# Editing a minibinder against a bacterial endonuclease

The binder covers a largely helical surface of a bacterial endonuclease, where tryptophan and tyrosine rings lie among charged side chains.

Target sequence: MSEDKLTGILVENLKKGDLRKISKVRSRQASLYREVGNNSYRADIFISLSTEQPSDSMSFNNASTSFIAIEVKIKDWKQGLYQAWRYNSFAERSYLALYEPYAKNIDIEMFKKYNVGLIVFNETEVFVKNRPVRQTFKVVDEYSMDLRKKIWHSLSTS

Starting minibinder, 64 residues: MKKSLEKFEKYLKKFFGMSLKYFSKEGKKMTEEEKKEFFELVKDFKKFLKENPKYRNTPHEKAL

This is the structural model for those sequences.
Amino acid sequence: MSEDKLTGILVENLKKGDLRKISKVRSRQASLYREVGNNSYRADIFISLSTEQPSDSMSFNNASTSFIAIEVKIKDWKQGLYQAWRYNSFAERSYLALYEPYAKNIDIEMFKKYNVGLIVFNETEVFVKNRPVRQTFKVVDEYSMDLRKKIWHSLSTS
Amino acid sequence: MKKSLEKFEKYLKKFFGMSLKYFSKEGKKMTEEEKKEFFELVKDFKKFLKENPKYRNTPHEKAL
């Protein structure tokens, strides 16, 4: 089973209703994307939550937009945690998703320390093992804002 | 890629690896030399952030 195939399985589970387990999709529309970003900041699954749909005619609105980034790993939770932690630079919530048969010997306290969510999933179900605290990004946060703008533009062209 | 961004990424990777070992409940205890290296890394990374303020106010800085 490849990570790409597992990512597809997770995407289908999220689309079928499990997205509500990792996000509060209330007054905002959710759009789900695969492999958004450049090589340094490419998340396997990216979710944009906005009061308006991303499009070529829409400029980025930081206040009305929330991002969720998900890294998918078969079993290497330490590398996955590192990669998902890097996504905290631009996403309000970041998750590592692990395939359930290999989700063993995980140090959950490290996920809490780095504020990274943990999803364990199989072919039919998604289980949230750690829920990250939602982060906020201010206009003065230059690095994060640059990344968020670049990602938004990438969504517009995909 | 800017040299400051490369250095930022290197600091992130080094910090993550050492902090994972330092805070892990199942990991072996760090030696006193390893702890000193970790704290020197944290000190150096904080100095880098002071010298490169565009990387300030990230969740990674908050982990230091």
């Amino acid at each position: 089973m490849s990570e790409d195939k597992l990512t597809g399985i997770l995407v289908e589970n999220l689309k079928k209703g499990d997205l509500r387990k990792i996000s509060k999709v209330r007054s905002r529309q959710a759009s789900l994307y695969r492999e958004v970003g450049n090589n340094s900041y490419r998340a396997d699954i990216f979710i944009s939550l906005s009061t308006e749909q991303p499009s070529d005619s829409m400029s980025f609105n930081n206040a009305s937009t929330s991002f969720i980034a998900i890294e998918v790993k078969i079993k290497d939770w330490k590398q996955g945690l590192y990669q998902a932690w890097r996504y905290n630079s631009f996403a309000e919530r970041s998750y590592l998703a692990l395939y359930e048969p290999y989700a063993k010997n995980i140090d959950i306290e490290m996920f809490k320390k780095y504020n990274v969510g943990l999803i364990v999933f199989n072919e039919t179900e998604v289980f949230v093992k750690n829920r990250p605290v939602r982060q906020t990004f201010k206009v003065v946060d230059e690095y994060s804002m640059d990344l968020r703008k670049k990602i938004w533009h990438s969504l517009s062209t995909s | 890629m800017k040299k400051s961004l490369e250095k930022f990424e290197k600091y992130l990777k080094k910090f993550f690896g050492m902090s994972l070992k330092y805070f892990s409940k199942e990991g072996k205890k760090m030696t006193e030399e390893e702890k000193k290296e970790f704290f020197e890394l944290v000190k150096d990374f904080k100095k880098f952030l002071k010298e490169n303020p565009k990387y300030r106010n990230t969740p990674h800085e908050k982990a230091l």

All structures and changes in binding here come from computation, not experiment. Residues belong to the binder unless marked as the target's. Each trial is compared with the template, the best design so far.

## Leu20Ser, Ser24Asn, Glu26Leu

Q: What do these edits do where helix 1 leads into helix 2?

A: They come out behind in the prediction. Leu20 rests against target Lys78 and Met110, whereas the small, polar serine only grazes target Met110 and Tyr114. Phe23 also loses target Met110, and Glu9 its hydrogen bond to target Tyr41. Positions 24 and 26 make little or no contact, so lost hydrophobic packing is a plausible cause.

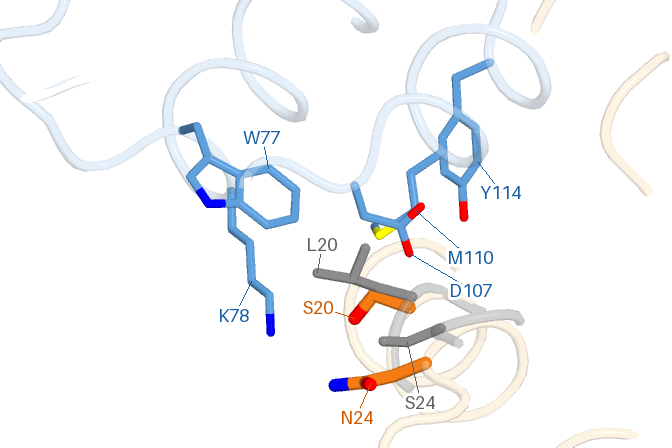
Leu20Ser and Ser24Asn near target Lys78 and Met110, with old side chains gray, new ones orange and target residues blue. In every panel, a dashed line is a polar contact in that particular model; a bond that most other predictions lack is treated as absent in the text.

## Lys25Gly

Q: What happens when this helix 2 side chain is removed?

A: The edit is predicted to be neutral and is not kept. Either residue merely brushes target Asp107, suggesting that the lysine contributes little.

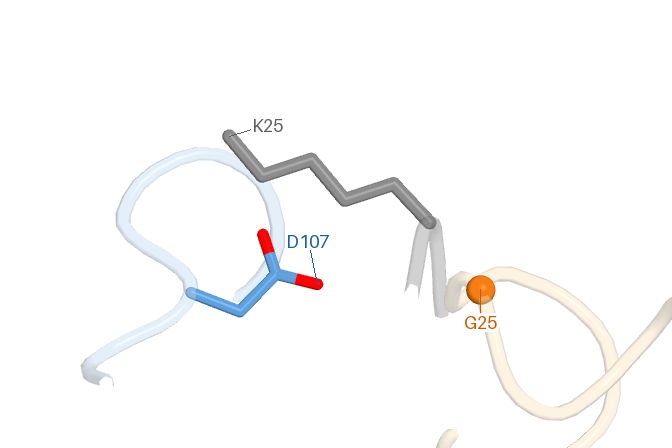
Lys25Gly beside target Asp107.

## Phe8Trp, Leu12Gln, Phe16Asn

Q: How does helix 1 take a larger ring and two amides?

A: This trial falls far behind in the prediction. In the template, Phe8 meets target Tyr143, Leu12 meets target Trp85, and Phe16 nestles among target Leu81, Tyr82, Trp85 and Tyr114. The variant cannot be placed reliably, but amides probably suit that hydrophobic patch poorly.

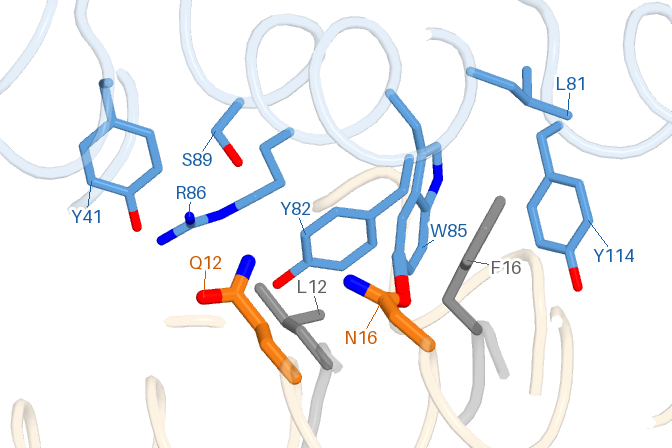
Phe16Asn and Leu12Gln near target Tyr82, Trp85 and Tyr114.

## Ser24Lys

Q: What does a positive charge do in the loop after helix 1?

A: It is predicted to be deleterious. Serine lightly touches target Asp107 and Met110, while lysine sits close to target Lys78, where like charges probably repel.

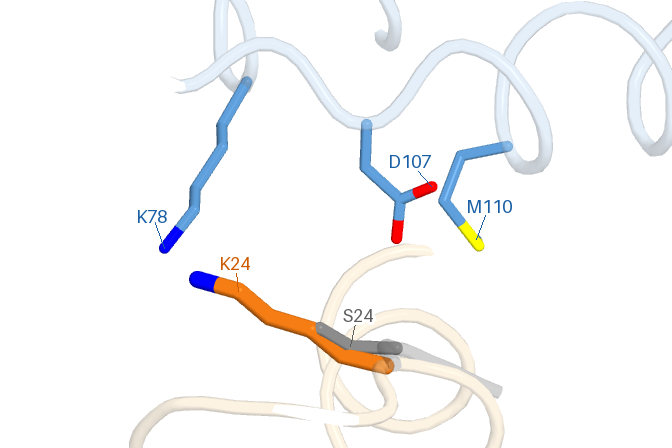
Ser24Lys near target Lys78, Asp107 and Met110.

## Leu12Glu, Lys54Tyr, Ala63Asn

Q: How do these edits in helix 1, a loop and helix 4 fare?

A: They come out ahead in the prediction and enter the template. Glu12 retains leucine's contact with target Trp85 and adds packing and a salt bridge with target Arg86. Tyr54 keeps lysine's contact with target Glu142 and backbone hydrogen bond to target Tyr143, but also lies against that ring and hydrogen-bonds to target Asp146.

Where alanine hardly reached, Asn63 hydrogen-bonds to the target's Trp85 and Lys113 backbone and touches its Tyr114. Together these gains apparently outweigh Glu9's lost bond to target Tyr41, though no single edit can be credited.

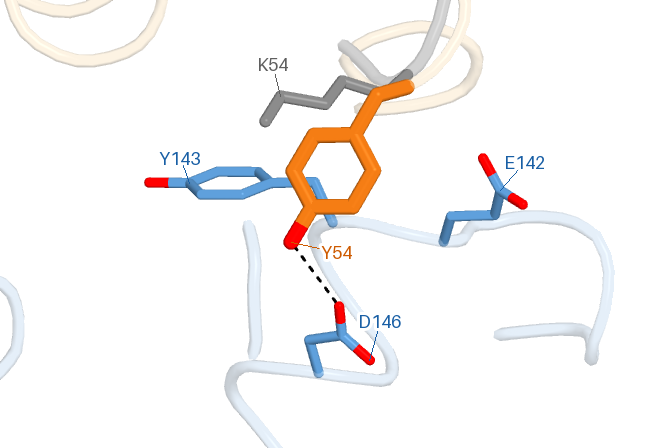
Lys54Tyr with target Glu142, Tyr143 and Asp146.

## His60Ala

Q: What follows from trimming a helix 4 ring to a methyl group?

A: The edit is predicted to be beneficial and is carried forward. Histidine contacts target Trp85 and Arg86 and hydrogen-bonds to target Ser89; alanine keeps only the tryptophan. However, Thr58 now meets target Tyr143, Pro59 meets target Trp85, and Lys62 hydrogen-bonds to target Gln135. A smaller residue may let its neighbors settle closer.

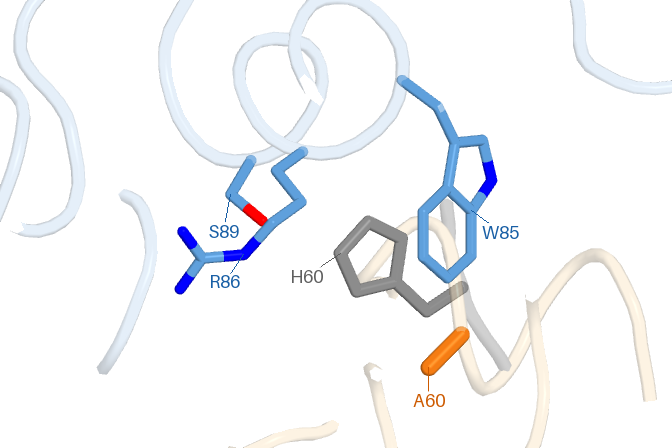
His60Ala with target Trp85, Arg86 and Ser89.

## Lys25Gly, Gly27Arg, Arg56Lys

Q: Does rearranging basic residues in helix 2 and a loop matter?

A: The prediction is level, so the template stays. Position 25 still skims target Asp107, position 27 has no lasting contact, and Lys56 gains only a glancing one with target Asp141.

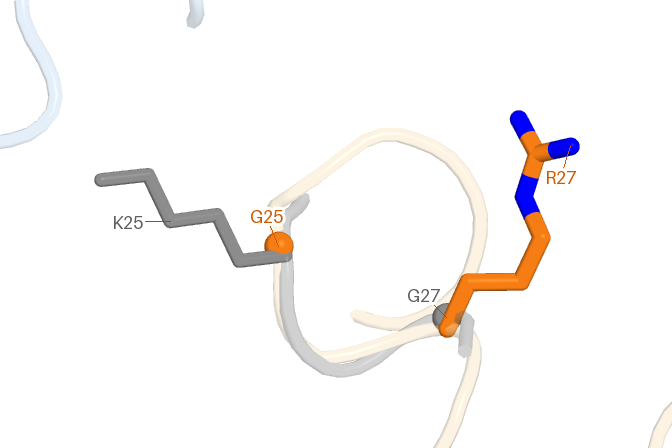
Lys25Gly and Gly27Arg, with no target residue near enough to draw.

## Lys13Val, Phe23Met, Tyr55Val, Thr58Leu

Q: How do aliphatic replacements fare in helix 1 and the loop before helix 4?

A: They are predicted to be strongly deleterious. In the template, Lys13 lies on target Tyr82, Phe23 on target Met110 and Lys113, and Tyr55 and Thr58 on target Tyr143. No dependable arrangement emerges for the variant, leaving the cause unresolved.

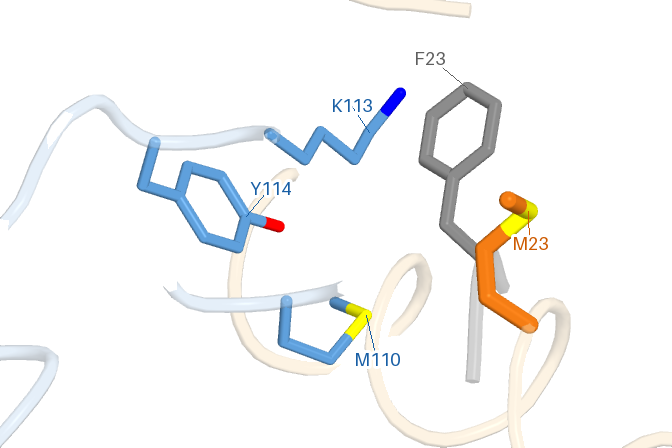
Phe23Met near target Met110, Lys113 and Tyr114.

## Tyr54Thr

Q: What if this loop position carries a smaller hydroxyl-bearing side chain?

A: The variant ties in the prediction, and Tyr54 stays. Threonine loses target Asp146 but hydrogen-bonds to target Glu142, perhaps in compensation. Packing and the backbone bond with target Tyr143 persist.

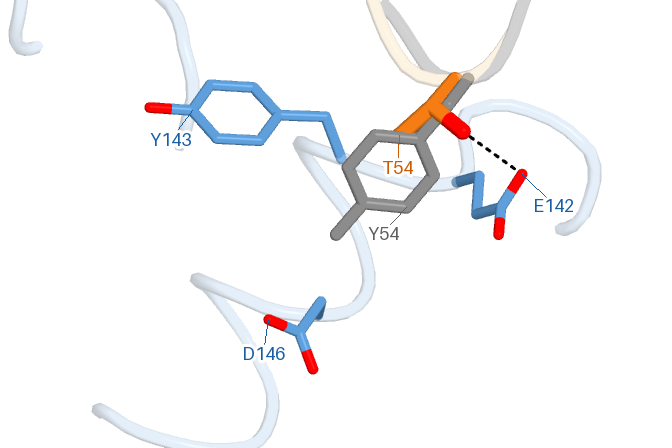
Tyr54Thr with target Glu142, Tyr143 and Asp146.

## Glu9Gln, Tyr54Lys, Ala60Met

Q: What comes of neutralizing a helix 1 acid, restoring the loop lysine and lengthening residue 60?

A: The combination comes out behind in the prediction. Gln9 gives up the salt bridge to target Arg86, and Lys54 loses packing with target Tyr143 and Asp146, along with the hydrogen bond to the latter. Met60 adds bulk but, like alanine, meets only target Trp85.

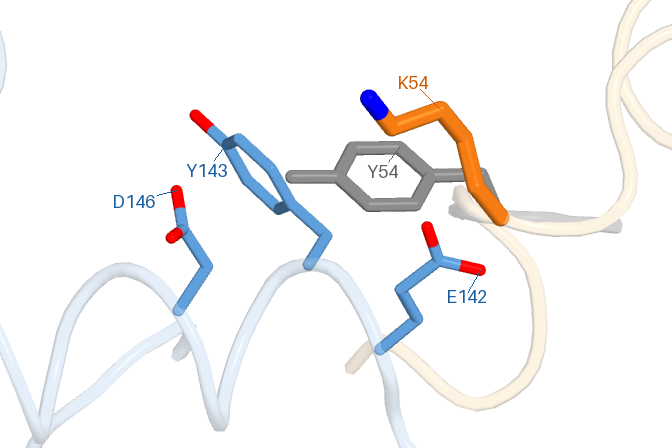
Tyr54Lys with target Glu142, Tyr143 and Asp146.

## Phe15Leu, Phe23Tyr, Tyr54His

Q: What happens when these aromatics in helix 1 and the loop are replaced?

A: The predicted effect is neutral, and none is kept. Leu15 loses target Trp85, while Tyr23 preserves the contacts with target Met110 and Lys113. His54, like threonine, trades target Asp146 for a hydrogen bond to target Glu142. Lys62 and Asn63 also lose hydrogen bonds, so the contacts do not fully explain the tie.

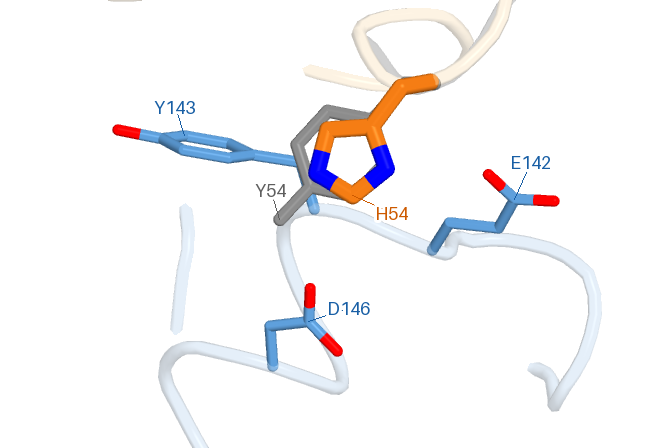
Tyr54His with target Glu142, Tyr143 and Asp146.

## Leu20Ile, Pro59Phe, Ala60Phe

Q: How do altered branching in helix 1 and new rings in helix 4 fare?

A: The prediction puts them behind. Ile20 keeps target Met110 but loses target Lys78. Both phenylalanines touch target Trp85, yet proline's contacts with target Asn88 and Ser89 vanish. Asn57, Thr58 and Lys62 lose interactions too, suggesting that bulk displaces this segment.

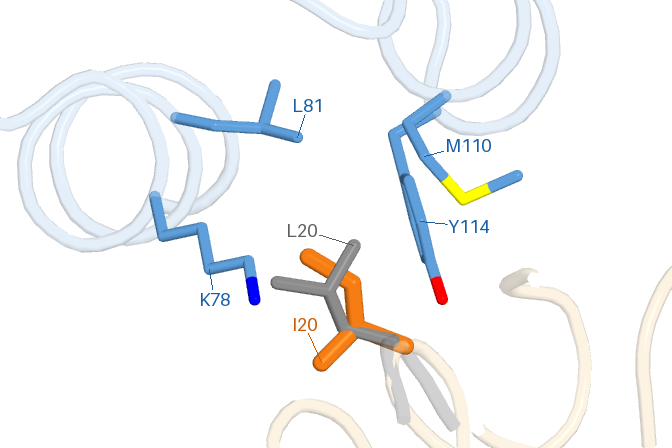
Leu20Ile near target Lys78, Met110 and Tyr114.

## Glu12Asp, Asn57Ser, Ala60Phe

Q: What do shorter side chains in helix 1 and the loop do alongside a ring at 60?

A: They come out far behind in the prediction. Asp12 still pairs with target Arg86 but no longer packs against it, and Glu9 loses its salt bridge there. Residue 57's hydrogen bond moves from target Asp141 to target Ser144. Phe60 keeps target Trp85 but may crowd the interface.

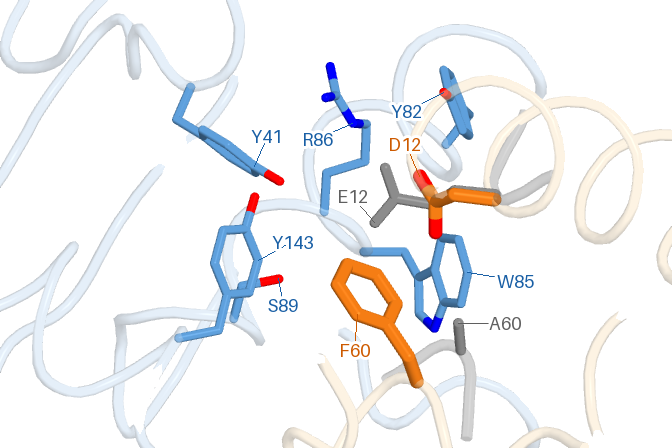
Glu12Asp and Ala60Phe near target Trp85, Arg86 and Ser89.

## Phe8Met, Phe15Leu, Tyr54Met, Thr58Ser

Q: What follows from replacing three rings and a threonine across helix 1 and the loop?

A: A strongly deleterious effect is predicted. Residues 8 and 58 leave target Tyr143, Leu15 leaves target Trp85, and Met54 loses packing with target Tyr143 and Asp146. Glu9's salt bridge also breaks. Since Phe15Leu appeared in a neutral trial, uncovering target Tyr143 seems the likelier cause.

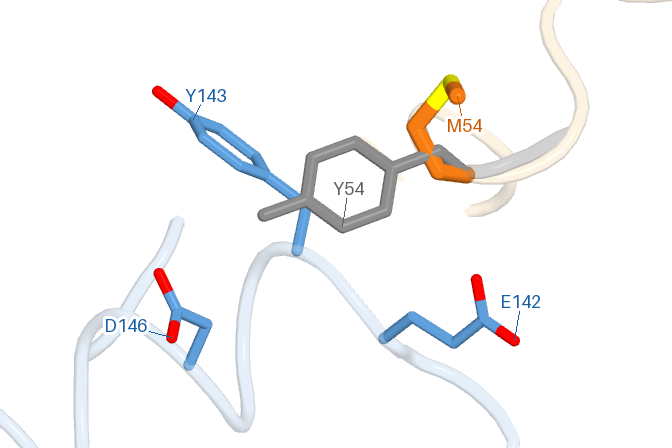
Tyr54Met with target Glu142, Tyr143 and Asp146.

## Met1Gln, Phe8Tyr, Phe23His, Glu61Asp

Q: How do more polar rings in helix 1 fare with edits at the N-terminus and in helix 4?

A: This set is predicted to be beneficial and joins the template. Like the phenylalanines before them, Tyr8 lies against target Tyr143 and His23 against target Met110 and Lys113. Positions 1 and 61 remain without stable contacts. Arg56 newly reaches target Val140, but the contacts do not reveal which edit helps.

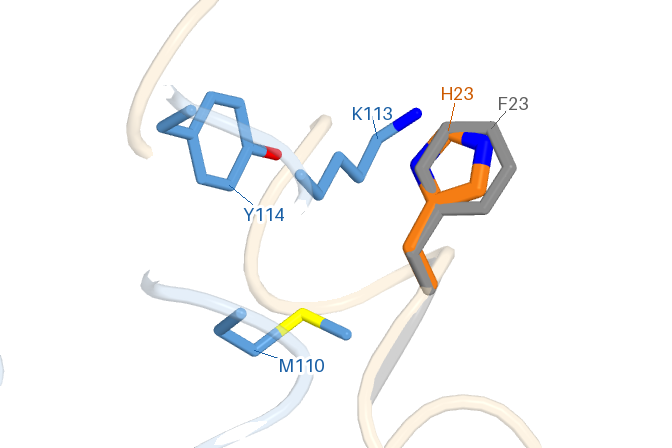
Phe23His near target Met110, Lys113 and Tyr114.

## Glu12Asp, Phe16Tyr, Glu26Tyr

Q: What do a shorter acid and two tyrosines do in helices 1 and 2?

A: They land far behind in the prediction. Asp12 again loses packing against target Arg86, and Tyr26 exchanges a salt bridge to target Lys78 for contact with target Asp107. Tyr16 keeps phenylalanine's partners and hydrogen-bonds to the target's Lys78 backbone, while Ser19 loses its backbone bond to target Tyr114. The new bond apparently cannot offset the losses.

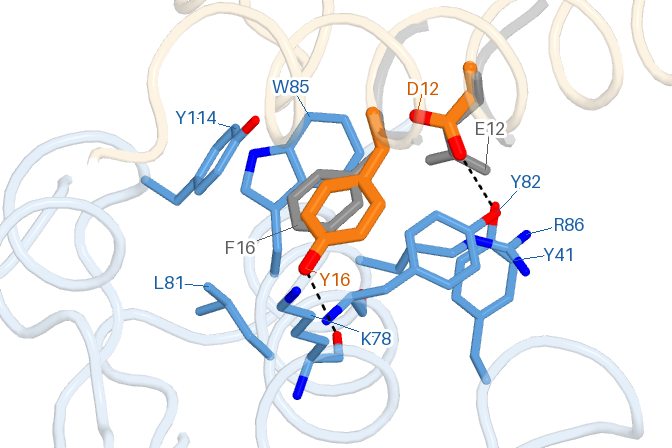
Phe16Tyr and Glu12Asp near target Lys78, Trp85 and Arg86.

## Glu9His, Glu12Asp, Tyr55Ile

Q: What happens when these helix 1 acids change along with a loop tyrosine?

A: The trial is predicted to be deleterious. His9 touches target Tyr41 but replaces the salt bridge to target Arg86 with a hydrogen bond. Asp12 gains a hydrogen bond to target Tyr82 while losing packing on that arginine. Ile55 scarcely reaches target Tyr143, which tyrosine covered, and Arg56 and Thr58 lose their packing too.

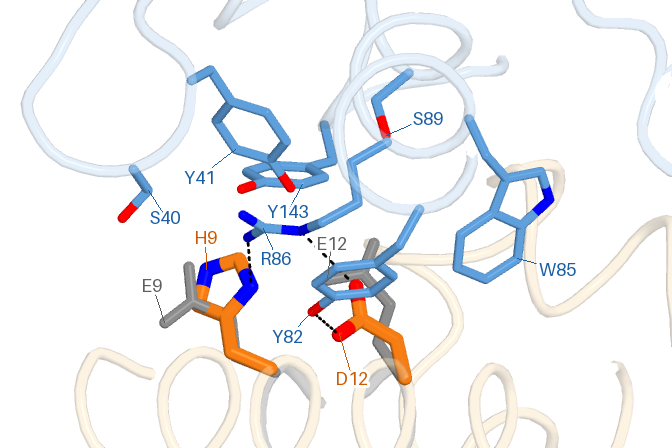
Glu12Asp and Glu9His near target Tyr41, Tyr82 and Arg86.

## Tyr8Val, Phe16Ile, Ser19Val, Asn63Ile

Q: How do helices 1 and 4 respond to beta-branched side chains?

A: In the prediction, the variant trails far behind. Val8 still meets target Tyr143, but Ile16 loses target Leu81 and Tyr114. Val19 forfeits hydrogen bonding to target Tyr114, and Ile63 to target Trp85 and Lys113. Residues 19, 20 and 23 now contact target Tyr82, suggesting that helix 1 shifts.

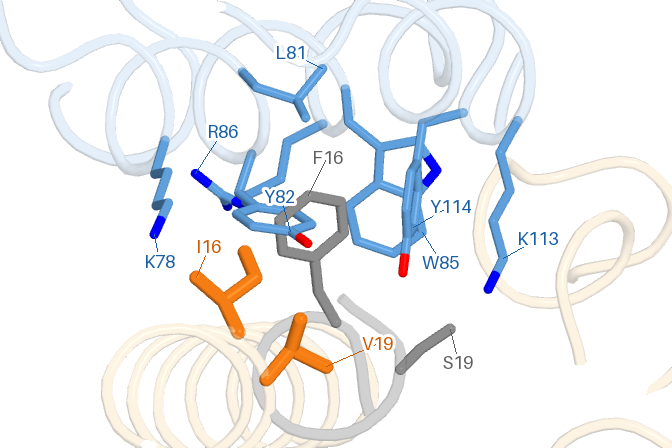
Phe16Ile and Ser19Val near target Tyr82, Trp85 and Tyr114.

## The resulting design

The best design carries Met1Gln, Phe8Tyr, Leu12Glu, Phe23His, Lys54Tyr, His60Ala, Glu61Asp and Ala63Asn, and comes out far ahead of the start in the prediction.

Final sequence: QKKSLEKYEKYEKKFFGMSLKYHSKEGKKMTEEEKKEFFELVKDFKKFLKENPYYRNTPADKNL

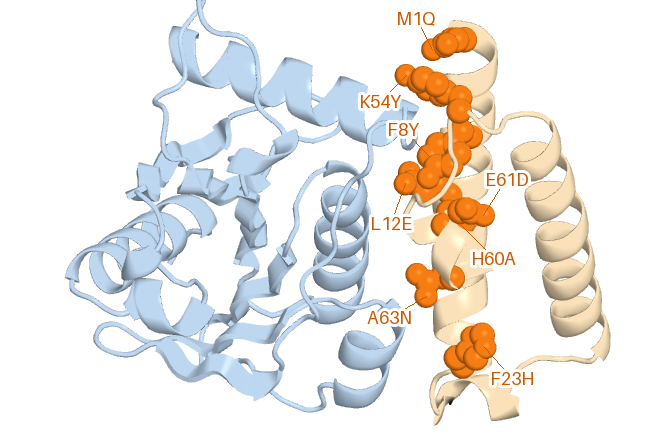
The final complex, with the target pale blue, the binder pale orange and side chains that differ from the start as orange spheres.

## What this target wants from a binder

The predictions favor covering the target's aromatic rings. Phe16 fits among target Leu81, Tyr82, Trp85 and Tyr114, with Leu20 and a ring at 23 covering target Met110. Rings at 8 and 55 join Thr58 around target Tyr143. Position 54 binds that residue's backbone and accepts tyrosine, threonine or histidine, each able to hydrogen-bond to a nearby target acid.

Around this core, they favor glutamates at 9 and 12 facing target Arg86, hydrogen bonding from Ser19 and Asn63, and a small residue at 60 beside Pro59. They disfavor lysine at 24 and bulk at 60. Aspartate at 12, serine at 20 and stripping rings from 8, 16 or 55 also look best avoided, though these edits appear only in combinations.